Interviewer: What is the target, and where does the binder sit?

Designer: It is Tigger transposable element-derived protein 4 from Aphidinae aphids, possibly just one domain of it. The site is a mostly helical surface mixing hydrophobic and polar side chains. All structures and outcomes here are computed, with nothing measured.

Interviewer: The target sequence is MSLKRKLVTLTIAEKVNIISEVTKSGKQKNEIAKQFNIPPSTLSTILKNKDDILQKYKTNKGSTKRVKISEYPDIEVSLLNWFIQCRDLNILLNGPILKEKAEFFATKLGHKQFKASQGWLSNWKN

The starting binder, a 66-residue minibinder, is SSAELDREFAEETEEFIEEIARLNARIAAAEGRDPELVRRLRREKRRVIRELREYLREYLRLKAAQ

Backbone model:
């Protein structure tokens, strides 16, 4: 299965858009699946879980409003990606290694003043 | 396959990180000179970061399904 950006990830917002199109258009499910370039089984699952998806959309917007703004979100996601790759390879990671890699990404991303403190690392883990 | 999934994950993620680095460079170059461009670039950066987080989440879902 391809992980290409557009075809792999369906956000809650994209699922809500698909649900809206089904409701508005009156088109058959197979036509809507073609329009959104998703398998018909995926569309059926989305519609089966319609109420849950809509509730999550409302809840996630509320939760997002209360989420604290991260100072270095690009470093955080880069470190997470690398961490996942290391775990897939069964590589043991410790705090000093994580701090070193976070500072590597900081340099790559152009954050010259970033220091990977213990507090920063603790927050990233959570 | 699992190996193909992992390879695509690493390749696509590298592209995301390089795009963010390019946006950071453009923001730095425009800072203090073109506030409207800086605002647009920061908005685009937030969007790309969000897309990368969603991509990581989907990767984990696919791995768990195997």
């Amino acid at each position: 299965m391809s992980l290409k950006r557009k075809l792999v990830t369906l956000t809650i917002a994209e699922k809500v858009n698909i649900i809206s199109e089904v409701t508005k258009s009156g088109k058959q499910k197979n036509e809507i699946a073609k329009q959104f370039n998703i398998p018909p089984s995926t569309l059926s699952t989305i519609l089966k879980n319609k109420d849950d998806i809509l509730q999550k959309y409302k809840t996630n917007k509320g939760s997002t409003k209360r989420v604290k703004i991260s100072e270095y979100p690009d470093i955080e996601v880069s470190l997470l990606n690398w961490f996942i790759q290391c775990r897939d390879l069964n590589i043991l990671l410790n705090g000093p290694i994580l701090k070193e890699k976070a500072e590597f990404f900081a340099t790559k991303l152009g954050h010259k003043q970033f220091k990977a403190s213990q507090g920063w690392l603790s927050n990233w883990k959570n | 396959s699992s190996a193909e999934l992992d390879r695509e994950f690493a390749e696509e993620t590298e592209e995301f990180i390089e795009e963010i680095a390019r946006l950071n460079a453009r923001i730095a170059a425009a800072e203090g000179r073109d506030p409207e461009l800086v605002r647009r670039l920061r908005r685009e950066k937030r969007r790309v970061i969000r897309e990368l987080r969603e991509y990581l989440r989907e990767y984990l879902r696919l791995k768990a399904a195997q």

How do they meet?

Designer: Two binder helices lie against the target's stretch from Pro73 to Asp88, also reaching its Lys108, Leu109 and N-terminal segment. Every swap is in the binder, and each mutant is compared with the parent sequence, the top-ranked design at that point.

Interviewer: Take I49M. Ile49, in the second helix, rests against the target's Pro73 and Asp74.

Designer: The mutant ranks lower. Methionine keeps both contacts and binder Leu52 reaches target Asn81, but binder Arg53 loses its salt bridge to target Glu76. A flexible chain may brace this spot less well than branched isoleucine.

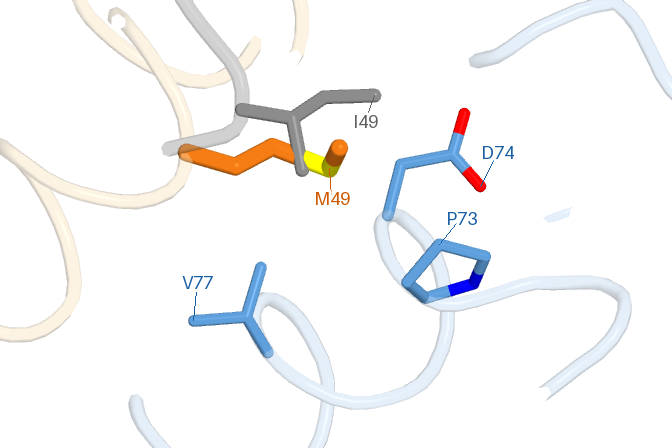
I49M beside target Pro73, Asp74 and Val77, with the old side chain gray, the new one orange and target residues blue. These views use one predicted model apiece and draw its polar contacts as dashes; the discussion ignores those that don't recur across predictions.

Interviewer: What about E51M with R53N? Glu51 has no lasting partner, while Arg53 pairs with target Glu76 and leans on Val77.

Designer: Together they are predicted to be harmful, and the binder shifts. Met51 finds no partner and Asn53 only grazes Val77. Shortening position 53 is a plausible cause, though it isn't isolated.

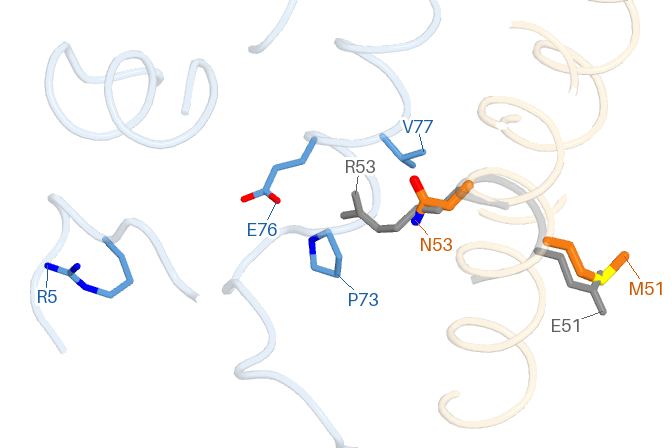
R53N and E51M, with target Arg5, Pro73, Glu76 and Val77.

Interviewer: In the first helix, Glu12 brushes target Arg5 and Glu19 forms a salt bridge with it. How do E12W and E19Y fare?

Designer: The ranking holds about level. Trp12 lies against the target's Arg5 and Val8, while Tyr19 makes no lasting contact. The new packing may offset the lost bridge, or neither may matter much.

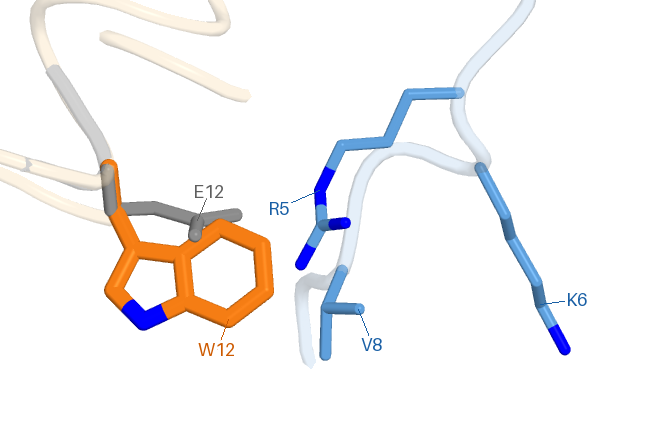
E12W near target Arg5, Lys6 and Val8, with the old binder overlaid on the new pose.

Interviewer: Next, N24F and L56Y. Asn24 hydrogen-bonds to target Asp74 and the Leu109 backbone, and Leu56 touches target Leu80 and Asn81.

Designer: This mutant ranks far lower, and the binder can't be placed reliably. Phenylalanine cannot make asparagine's hydrogen bonds, and tyrosine may be too bulky at 56. Either could be responsible.

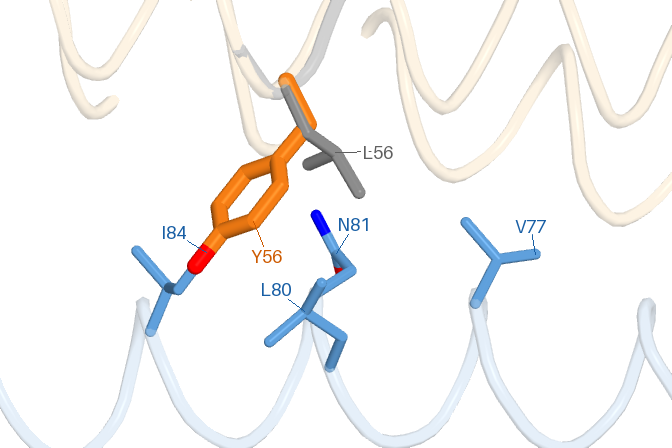
L56Y overlaid on the parent's pose, with target Val77, Leu80, Asn81 and Ile84.

Interviewer: And A10N with I17V? Ala10 skims target Gln85, and Ile17 sits against target Ser78 and Lys108.

Designer: They are predicted to be very harmful, leaving the binding geometry uncertain. Valine may underfill the space at 17, and asparagine favors a helix less than alanine does, but their effects can't be separated.

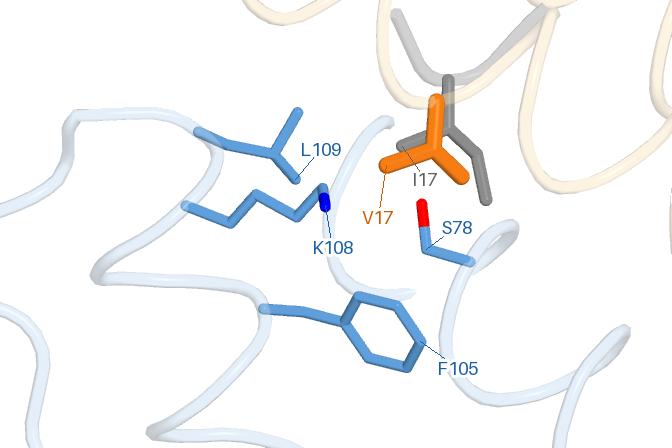
I17V, with target Ser78, Phe105, Lys108 and Leu109.

Interviewer: A21E comes with I49L. Ala21 lightly touches target Lys108 and Leu109, and Ile49 meets Pro73 and Asp74.

Designer: That one ranks much lower, with no dependable arrangement of the two chains. Glutamate might crowd a charge against the target's Leu109, or leucine might be the wrong shape at 49.

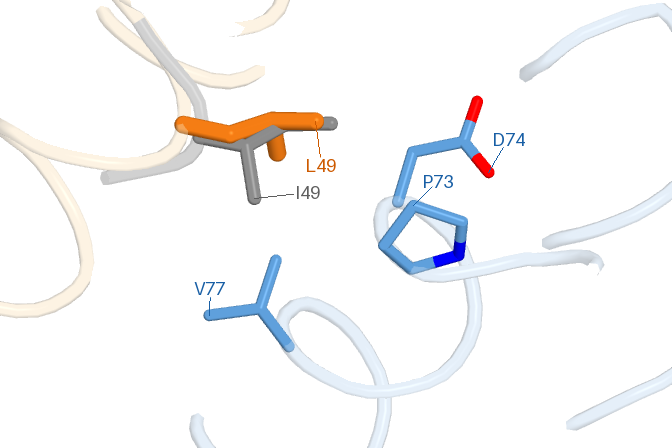
I49L overlaid on the parent's pose, with target Pro73, Asp74 and Val77.

Interviewer: How about E8N and R53A? Glu8 touches target Ser2 and Leu3, bonding to the latter's backbone, and Arg53 has its contacts with Glu76 and Val77.

Designer: The pair is predicted to be harmful. Asn8 lets go of the target, and Ala53 hardly reaches Val77. Both mutants with a small residue at 53 fall back, hinting that reach matters there, though each carries another swap.

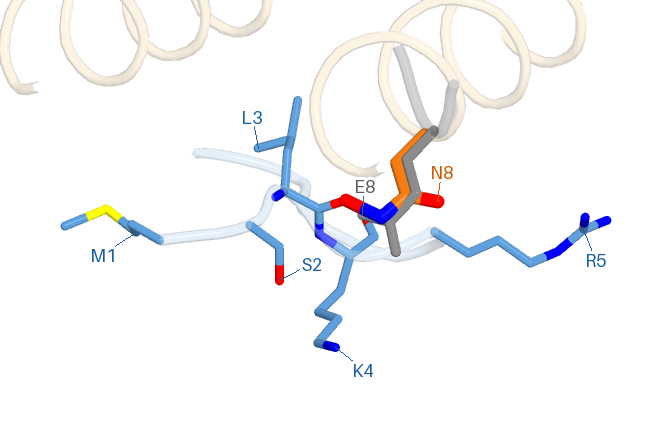
E8N, with the target's Met1 through Arg5.

Interviewer: Consider I17L and L60I. Ile17 contacts target Ser78 and Lys108, and Leu60 contacts target Ile84.

Designer: It ranks lower. Ile60 still meets Ile84, but Leu17 keeps only Ser78. Binder Phe9, Glu14 and Ile20 also lose their respective contacts with target Asn81, Lys108 and Leu109. Those losses all fall along the first helix, which points tentatively to position 17.

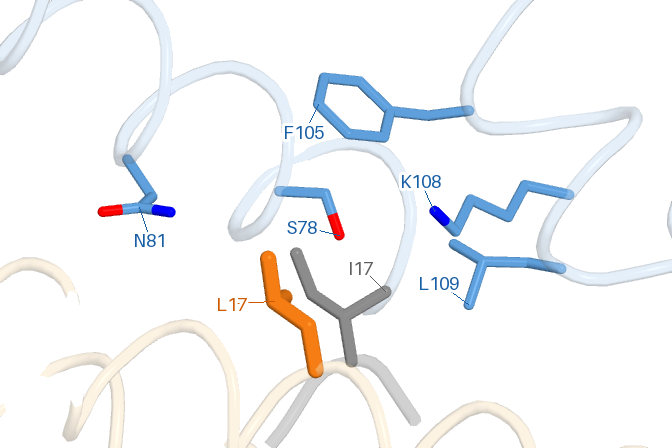
I17L, with target Ser78, Asn81, Phe105, Lys108 and Leu109.

Interviewer: What do F9Y and E58D do? Phe9 lies over target Asn81 and Gln85, and Glu58 touches target Val8.

Designer: They are predicted to be harmless, with no real gain. Tyr9 keeps both contacts and adds a hydrogen bond to Asn81, while binder Thr13 loses its own, so one bond may simply replace another. Binder Leu52 also reaches Asn81, and the shorter Asp58 leaves Val8.

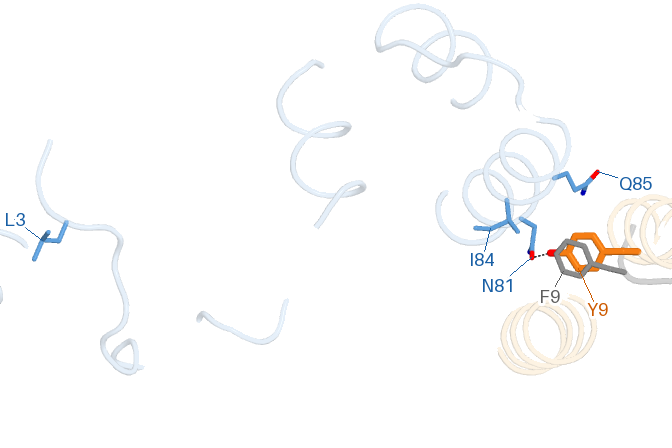
F9Y, with target Leu3, Asn81, Ile84 and Gln85.

Interviewer: Now L52W and Y55F. Leu52 touches target Val77, and Tyr55 touches target Leu3.

Designer: This mutant ranks far higher and becomes the parent sequence, with both swaps. Trp52 spans the target's Val77, Ser78 and Asn81 and hydrogen-bonds to Asn81, although binder Ile17 gives up Ser78. Phe55 still meets Leu3. The likelier contributor is tryptophan, whose broad ring and NH suit a partly polar patch.

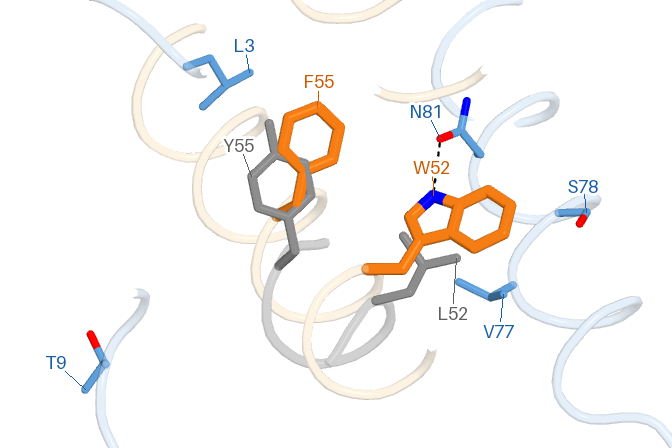
L52W and Y55F, with target Leu3, Thr9, Val77, Ser78 and Asn81.

Interviewer: What of L60I with L62D? Leu60 rests on target Ile84, and Leu62 on target Met1.

Designer: The rank is essentially unchanged. Ile60 keeps Ile84, and Asp62 leaves Met1, a contact that seems dispensable. Since L60I looks tolerated here, I17L is the stronger suspect in their earlier pairing.

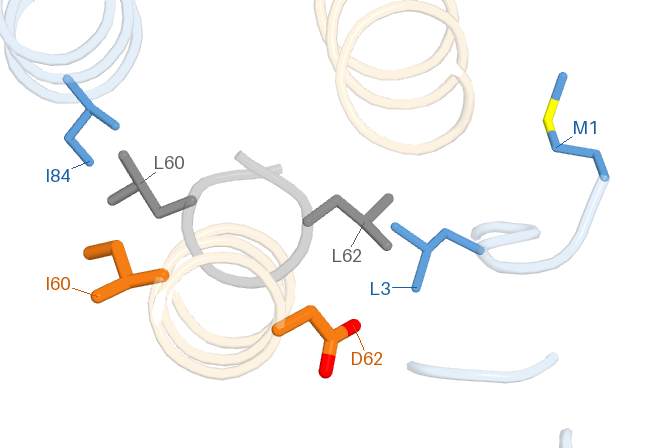
L60I and L62D, with target Met1, Leu3 and Ile84.

Interviewer: Take N24Y and E51I. Asn24 bonds to target Asp74 and Leu109, and in this parent Glu51 forms a salt bridge with target Arg5.

Designer: They are predicted to be severely harmful, and no trustworthy pose emerges. Isoleucine can't form that bridge. Still, both mutants with a ring at 24 end this way, suggesting that the spot needs a compact polar group.

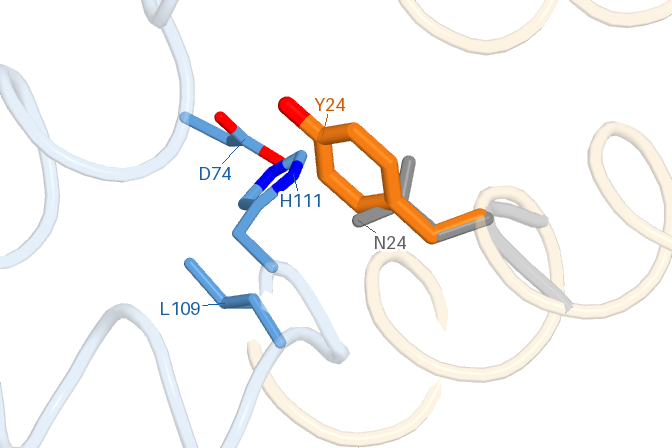
N24Y overlaid on the parent's pose, with target Asp74, Leu109 and His111.

Interviewer: And F9V with K45Y? Phe9 covers target Asn81 and Gln85, while Lys45 lies against target Asp74 in a salt bridge.

Designer: The mutant ties, roughly, with the parent sequence. Val9 keeps only Gln85. Tyr45 touches target Pro73 and Asp74, hydrogen-bonding to Asp74's side chain and backbone, which may stand in for the bridge. Binder Lys63 reaches target Asp88, while binder Trp52 and Leu56 lose packing against Asn81 and Ile84, respectively.

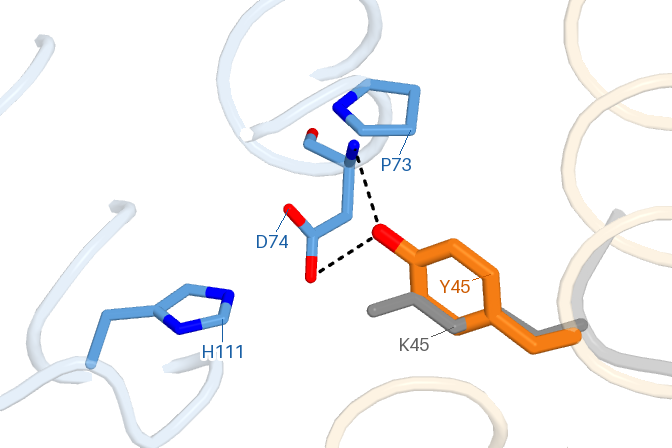
K45Y, with target Pro73, Asp74 and His111.

Interviewer: Next are A25R and W52F. Ala25 stays clear of the target, and Trp52 covers target Val77, Ser78 and Asn81, bonding to the last.

Designer: It ranks far lower. Arg25 finds no partner. Phe52 keeps Val77 and Asn81 but loses Ser78 and the hydrogen bond. Binder Ile17 regains Ser78 and Ala21 meets target Leu109, evidently without compensating. This supports a role for tryptophan's size and NH, though Arg25 could contribute.

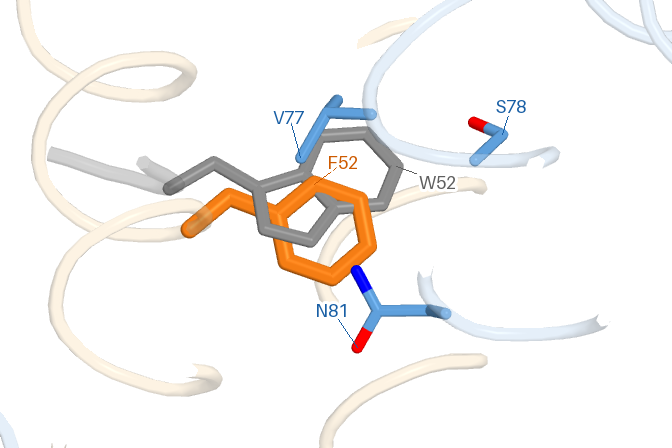
W52F, with target Val77, Ser78 and Asn81.

Interviewer: How do T13S and R53Y fare? Thr13 touches and hydrogen-bonds to target Asn81, and Arg53 engages Glu76 and Val77.

Designer: The pair is predicted to be helpful, so both enter the parent sequence. Ser13 keeps the hydrogen bond with less packing. Tyr53 gives up the salt bridge but covers the target's Val77 and Leu80, and binder Tyr59 settles against target Asp88. Position 53 may need hydrophobic reach more than charge, which asparagine and alanine couldn't supply.

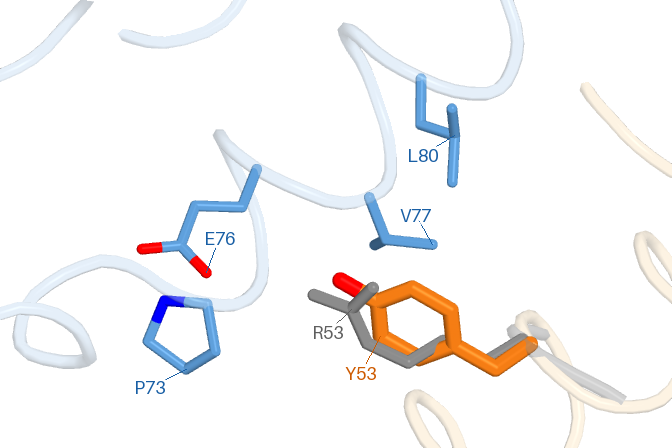
R53Y near target Pro73, Glu76, Val77 and Leu80, with the old binder overlaid on the new pose.

Interviewer: What about L56I alone? Leu56 now touches target Leu80, Asn81 and Ile84.

Designer: It ranks higher and is carried forward. Ile56 keeps Leu80 and Asn81, while binder Phe9 takes up Ile84. Binder Ser13 now rests against Asn81 without the hydrogen bond. The gain belongs to this swap, perhaps through a better fit among neighbors, but the contacts don't clearly explain it.

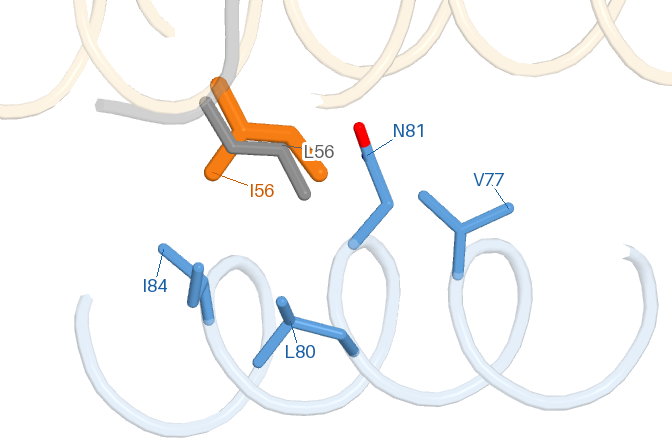
L56I, with target Val77, Leu80, Asn81 and Ile84.

Interviewer: And N24S with Y53F? Asn24 bonds to target Asp74 and Leu109, and Tyr53 covers target Val77 and Leu80.

Designer: The mutant ranks far lower. Phe53 keeps both contacts and adds target Glu76, but Ser24 only skims its former partners. Binder Glu14 loses its bridge to target Lys108, and Ile20 leaves Asp74. Binder Ile17 and Glu51 gain target Leu109 and Thr9, and Ser13 trades packing for a bond to Asn81. Serine is probably too short to replace asparagine, although tyrosine's missing hydroxyl may also count.

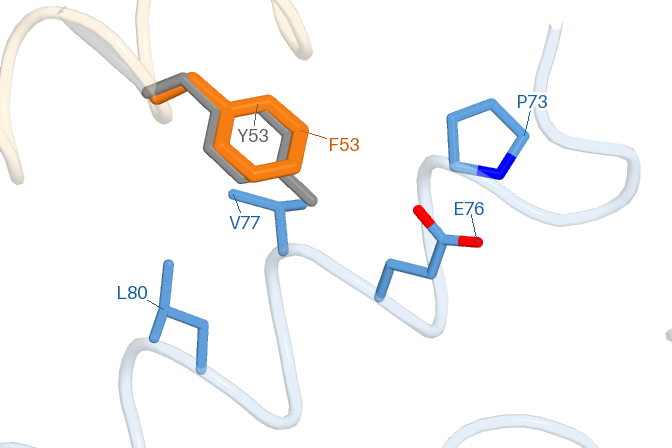
Y53F near target Pro73, Glu76, Val77 and Leu80, with the old binder overlaid on the new pose.

Interviewer: Which design comes out on top?

Designer: The one carrying T13S, L52W, R53Y, Y55F and L56I. It ranks far higher than the start, with a confidently predicted interface. Its sequence is SSAELDREFAEESEEFIEEIARLNARIAAAEGRDPELVRRLRREKRRVIREWYEFIREYLRLKAAQ

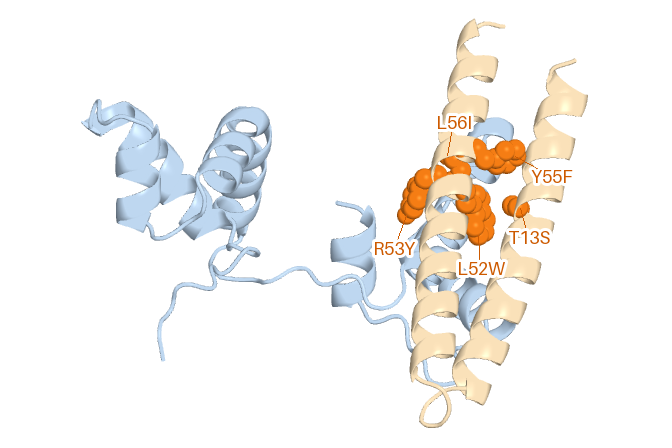
The final complex, with the target pale blue, the binder pale orange and side chains that differ from the start as orange spheres.

Interviewer: So what does this target want from a binder?

Designer: The predictions favor broad coverage of its Val77, Leu80 and Asn81. On the binder, that means tryptophan at 52 for packing and a hydrogen bond, a large ring such as tyrosine at 53, and isoleucine at 56. They also favor Asn24, bonding to target Asp74 and the Leu109 backbone, and isoleucine at 17 and 49, against target Lys108 and Pro73 respectively. Binder positions 9, 45 and 60 look more forgiving, and the outlying contacts from 19, 58 and 62 seem expendable.

They argue against rings or serine at 24, smaller residues at 52, short ones at 53, and reshaping 17 or 49 even conservatively. Tyrosine at 56 and glutamate at 21 are also suspect. Most of this rests on paired swaps, with only the preferences for isoleucine over methionine at 49 and over leucine at 56 standing alone.